# Tuning a nanobody against SSC5D

The target is soluble scavenger receptor cysteine-rich domain-containing protein SSC5D, from Passeriformes.

Target sequence: MRLLYLQSHLGLLLYLSLSGPALAPPSPVPLRLAGGPGRCAGRVEVLYLHRWGTLCGHTWGLAEAQVVCRQVGCGPALSAPGGAHFGRGEGPVWLDRVTCTGTEGHLGECQVGPWGEASCEHGADVGVVCAGVEVESQLQVRLANGSSACAGRVELFREHKWGTVCDDTWDLQDAQVICRQLGCGHALAAPGHAHFGRGADPIWLDGAHCTGREQELAQCQLHTWGEHDCNHGEDAGVVCTGEL

Starting nanobody, with both chains numbered sequentially: DVQLVESGGGSVQAGGSLRLSCAASGKTYSIYAMGWFRQAPGKEREGVAAGLTYLPKTYYADSVKGRFTVSLDNAENTVYLQMNSLKPEDTALYYCAAALNFRISLKKPKRFDYWGQGTQVTVSS

Every structure and effect described here is predicted by a model, not measured.

## L55F+K108E

Computed against the starting design, our first lead, L55F+K108E is negative for binding. Binder Leu55 rests against target Leu78 and Gln221, while binder Lys108 forms salt bridges with target Asp168, Asp229 and Glu234. The candidate cannot be placed reliably. Glutamate plausibly repels that acidic cluster, but the paired mutations cannot be judged separately.

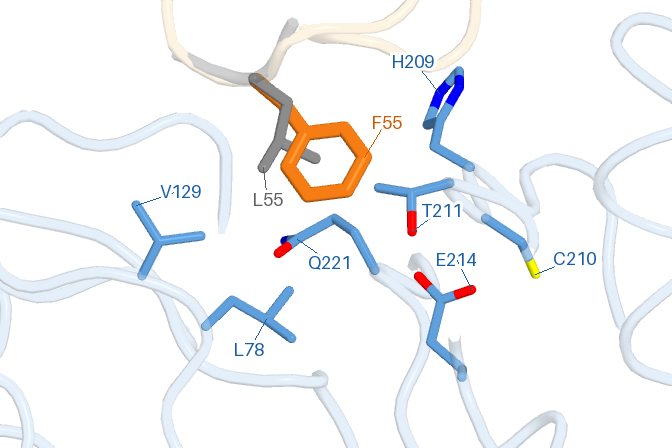
L55F on the earlier pose, with the old side chain gray, the new one orange and target residues, including Leu78 and Gln221, blue. Dashes in these pictures mark polar contacts in a single prediction; the text counts only contacts that most of the models share.

## I104G

Compared with the current lead, the binder carrying I104G shows a predicted loss of affinity. Ile104, in CDR3, only grazes target Asp168 and Thr169, yet the binding mode becomes uncertain without it. Such light contacts explain little; glycine may make the loop too flexible.

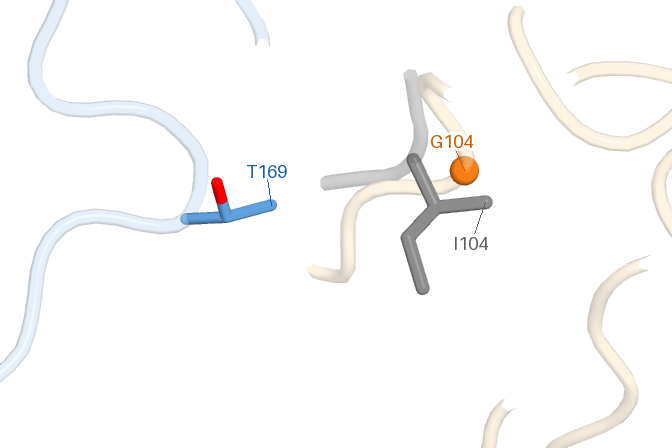
I104G on the earlier pose, beside target Thr169.

## Y32M+L52Y

Engineered into the current lead, Y32M+L52Y loosens modelled binding. Binder Tyr32 lies against target Pro37, and binder Leu52 against target His209. No dependable pose emerges for the candidate. Losing the ring at 32, crowding at 52, or both could be responsible.

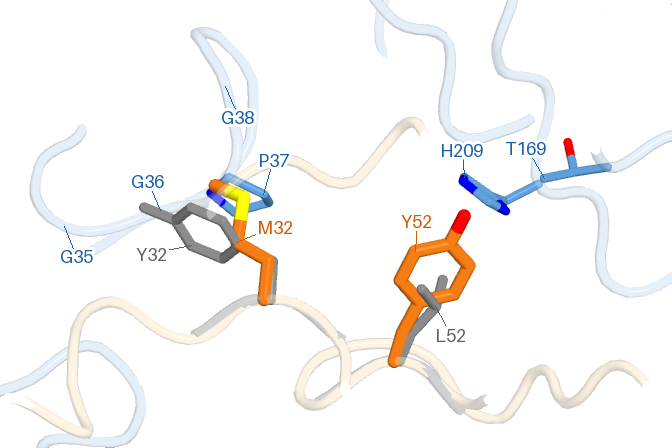
Y32M+L52Y on the earlier pose, near target Pro37, Thr169 and His209.

## Y59H

If Y59H is made, binding is expected to be poorer. Tyr59, in CDR2, packs against target Thr169 and His209 and hydrogen-bonds to the latter. Histidine is also aromatic and polar, but may be too short to do the same job, and the model settles on no clear arrangement.

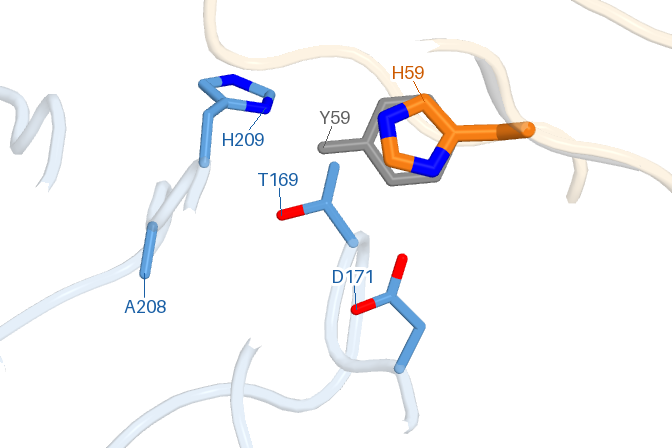
Y59H on the earlier pose, with target Thr169 and His209.

## Y29G

In the Y29G candidate, predicted recognition of the target is about equal to that of the current lead. Tyr29, in CDR1, merely brushes target Gly35, and glycine makes no lasting contact. The ring appears to contribute little, but removing it brings no gain, so the lead stays.

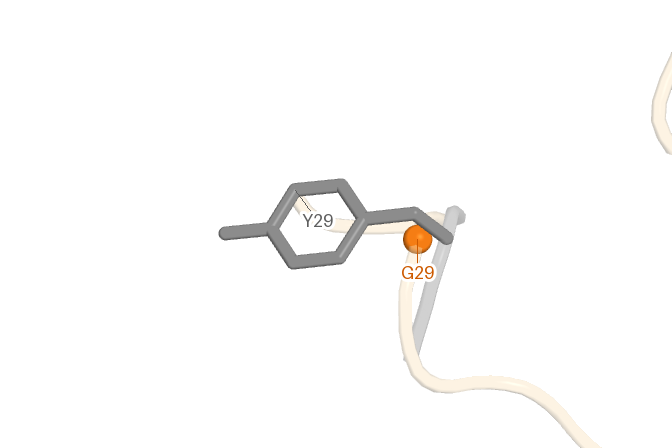
Y29G, with the old binder laid onto the new pose and no target residue near enough to draw.

## Y59T

The computed effect of Y59T on binding is negative relative to the current lead. Threonine keeps a hydroxyl but holds it close to the backbone, probably too far from target His209, and has no ring to lay against target Thr169. The resulting pose is uncertain.

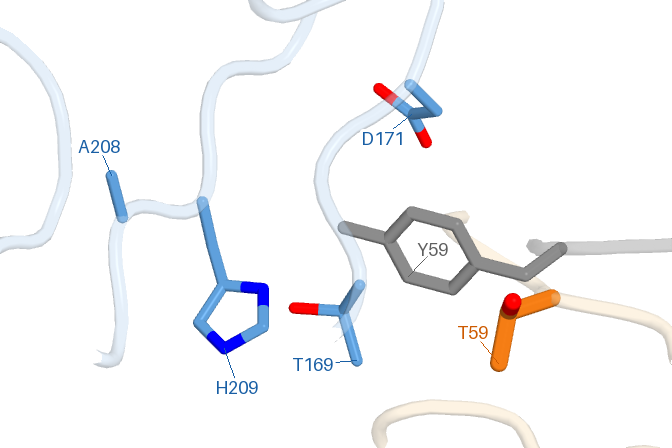
Y59T near target Thr169, Ala208 and His209.

## Y59R

Next to the current lead, the binder carrying Y59R shows lower predicted affinity. Arginine offers length and charge, yet finds no convincing substitute for tyrosine's contacts with target Thr169 and His209. Together with histidine and threonine, this suggests that the site suits a ring tipped with a hydroxyl.

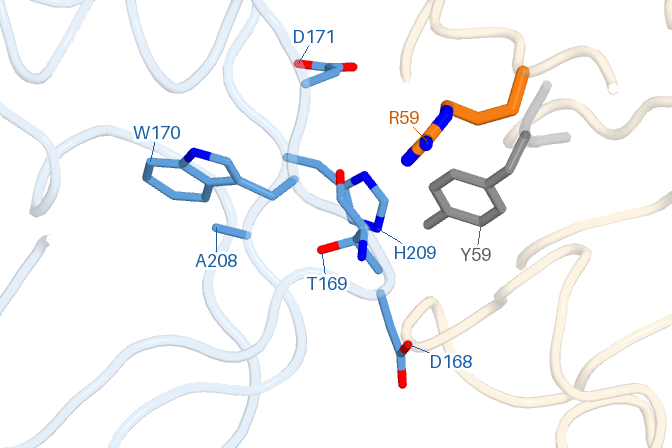
Y59R among target Thr169, Asp171 and His209.

## Y54K+S105H

Built into the current lead, Y54K+S105H is predicted to weaken binding. Binder Tyr54 sits against the nonpolar target residues Pro37, Phe86 and Val129, and binder Ser105 against target Asp168. The candidate has no reliable placement. Lysine may suit that greasy patch poorly, or histidine may be too bulky at 105.

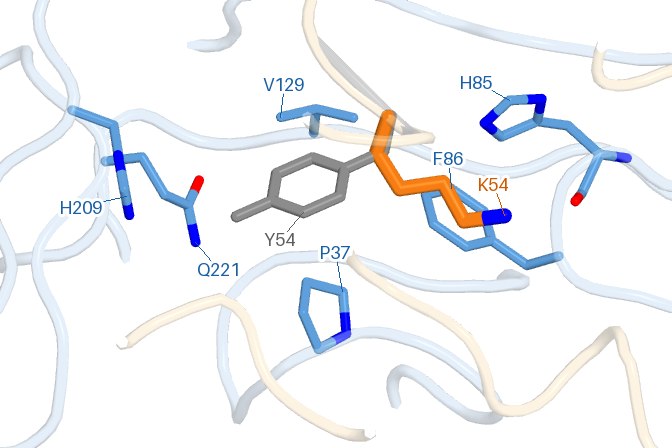
Y54K on the earlier pose, near target Pro37, Phe86 and Val129.

## F102R

With F102R, binding is expected to be better, and this candidate becomes the current lead. Like phenylalanine, binder Arg102 hydrogen-bonds through its backbone to target His209 and packs against His209, Gln221, Leu222 and His223. Elsewhere, binder Leu55 gains contact with target His209 and Thr211, and binder Lys57 gains a salt bridge to target Asp174.

Arginine's long hydrocarbon stem can stand in for a ring, and its charge may suit this acidic surface. The benefit could also come from the new CDR2 contacts, so look beyond the mutated residue.

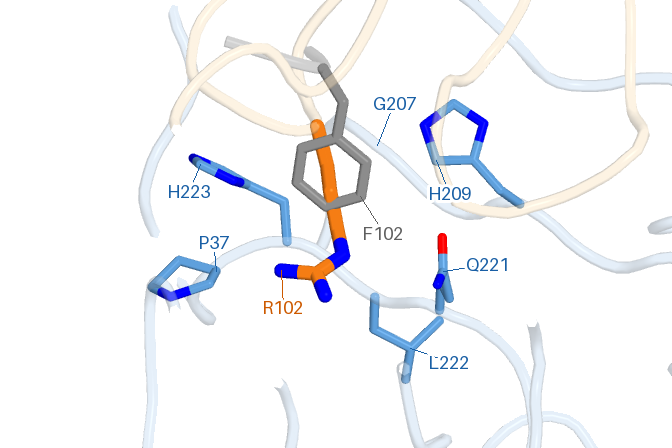
F102R against target His209, Gln221, Leu222 and His223.

## Y59R+R111Y

In the Y59R+R111Y candidate, modelled recognition is far poorer than in the current lead. The mutations remove both binder Tyr59's ring, which meets target Thr169 and His209, and binder Arg111's charge, which pairs with target Asp168, Asp206 and Asp229. No trustworthy pose remains. Y59R alone was unfavorable in the previous lead; the larger drop hints that Arg111 matters too, although R111Y is not tested alone.

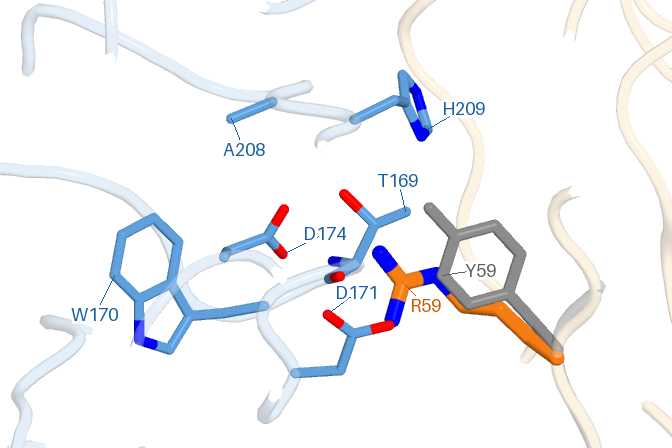
Y59R on the earlier pose, near target Thr169, Asp171 and His209.

## L100V+K107R

Computed against the current lead, L100V+K107R is positive for binding, and both mutations are carried forward. Neither leucine nor valine at binder position 100 makes steady contact. Binder Lys107 forms a salt bridge with target Asp167, whereas arginine, with its broader charged tip, also engages Asp168.

The pose shifts: binder Lys57 now packs against target Cys210, and binder Tyr54 leaves target Phe86 and Val129. The added salt bridge is an attractive explanation, but an indirect effect of Val100 remains possible.

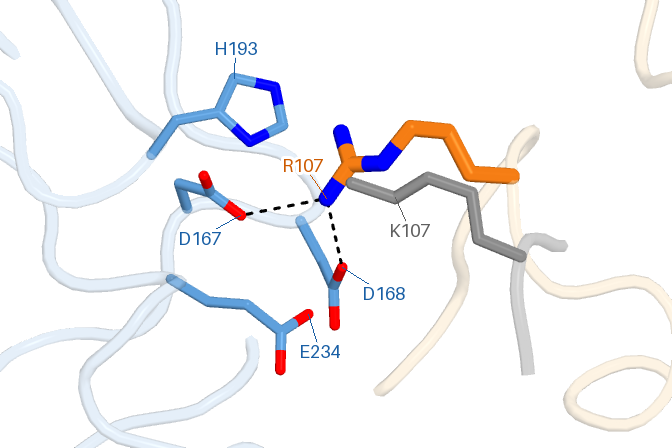
K107R beside target Asp167 and Asp168.

## Y32E

Compared with the current lead, the binder carrying Y32E shows a large predicted loss of affinity. By now binder Tyr32 leans on target His209, and with glutamate the model cannot place the nanobody with confidence. Losing aromatic packing and bringing negative charge toward an acidic site may both contribute.

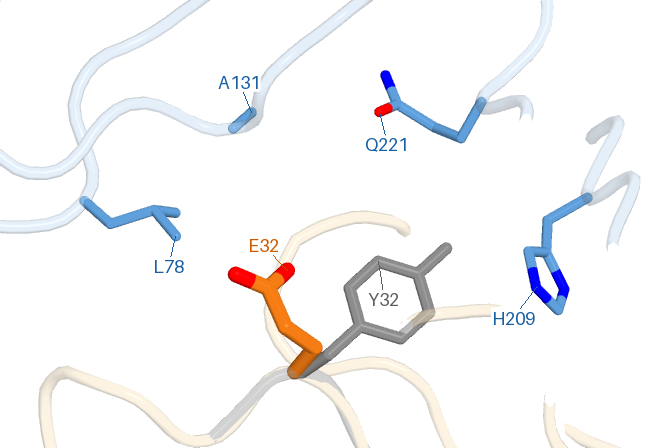
Y32E on the earlier pose, near target His209 and Gln221.

## Y54T

Introduced into the current lead, Y54T tightens predicted binding and is kept. Binder Tyr54, having left its nonpolar patch, only skims target Gln221. Threonine hydrogen-bonds to that glutamine, and the pose shifts again. A small polar residue seems to serve better than an underused ring, which shows why a position deserves another look once the pose has moved.

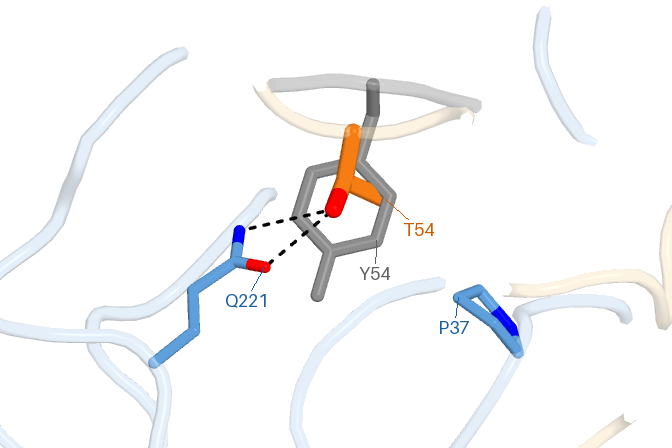
Y54T near target Pro37 and Gln221, with the old binder laid onto the new pose.

## R107A

If R107A is made, binding is expected to be poorer than for the current lead. Binder Arg107 forms salt bridges with target Asp167 and Asp168, while alanine holds no stable contact. This single mutation supports a role for those charge pairs, and arginine stays.

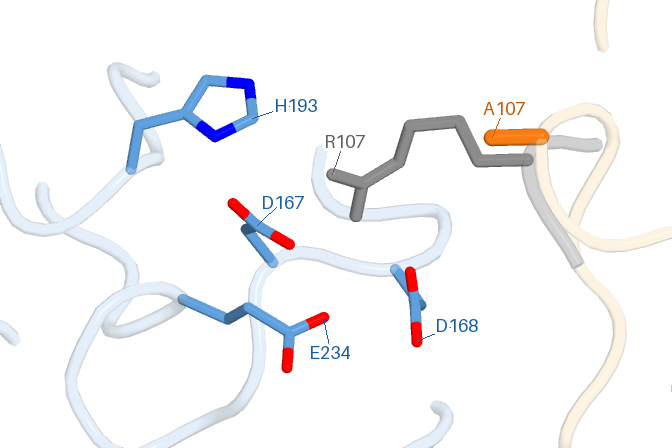
R107A beside target Asp167 and Asp168.

## The resulting design

The best design overall carries Y54T+L100V+F102R+K107R. Its predicted binding is far better than that of the starting nanobody, with moderate confidence in the modelled interface.

Final sequence: DVQLVESGGGSVQAGGSLRLSCAASGKTYSIYAMGWFRQAPGKEREGVAAGLTTLPKTYYADSVKGRFTVSLDNAENTVYLQMNSLKPEDTALYYCAAAVNRRISLRKPKRFDYWGQGTQVTVSS

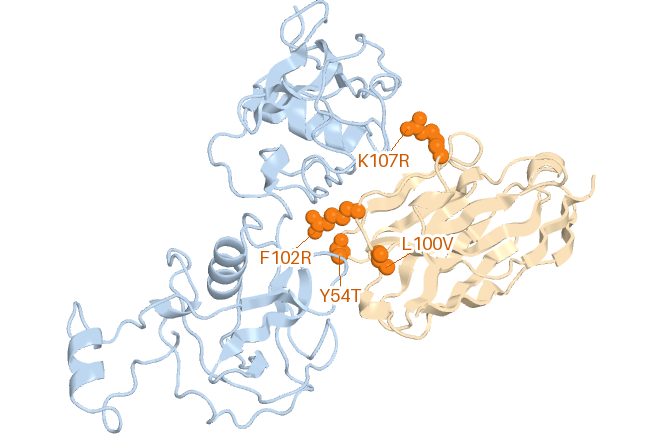
The final complex, with the target pale blue, the binder pale orange and the mutated side chains as orange spheres.

## What SSC5D wants from a binder

The predictions favor a positively charged CDR3 facing the target's acidic loops. Binder Arg103, Arg107, Lys108 and Arg111 collectively pair with target Asp167, Asp168, Asp206, Asp229 and Glu234. From CDR2, Lys57 adds salt bridges to target Asp171 and Asp174.

Around target His209, they favor tyrosines at binder positions 32 and 59, accompanied by aliphatic Leu52, Leu55 and Ile104. Along target Gln221 to His223, arginine is preferred over phenylalanine at binder position 102 and, in the shifted pose, a small hydrogen-bonding threonine over tyrosine at 54.

The predictions argue against replacing binder Tyr59, putting glycine at 104 or glutamate at 32, and trimming Arg107 to alanine. Removing the positive charge at 108 or 111 also looks unfavorable, although that evidence comes only from paired mutations.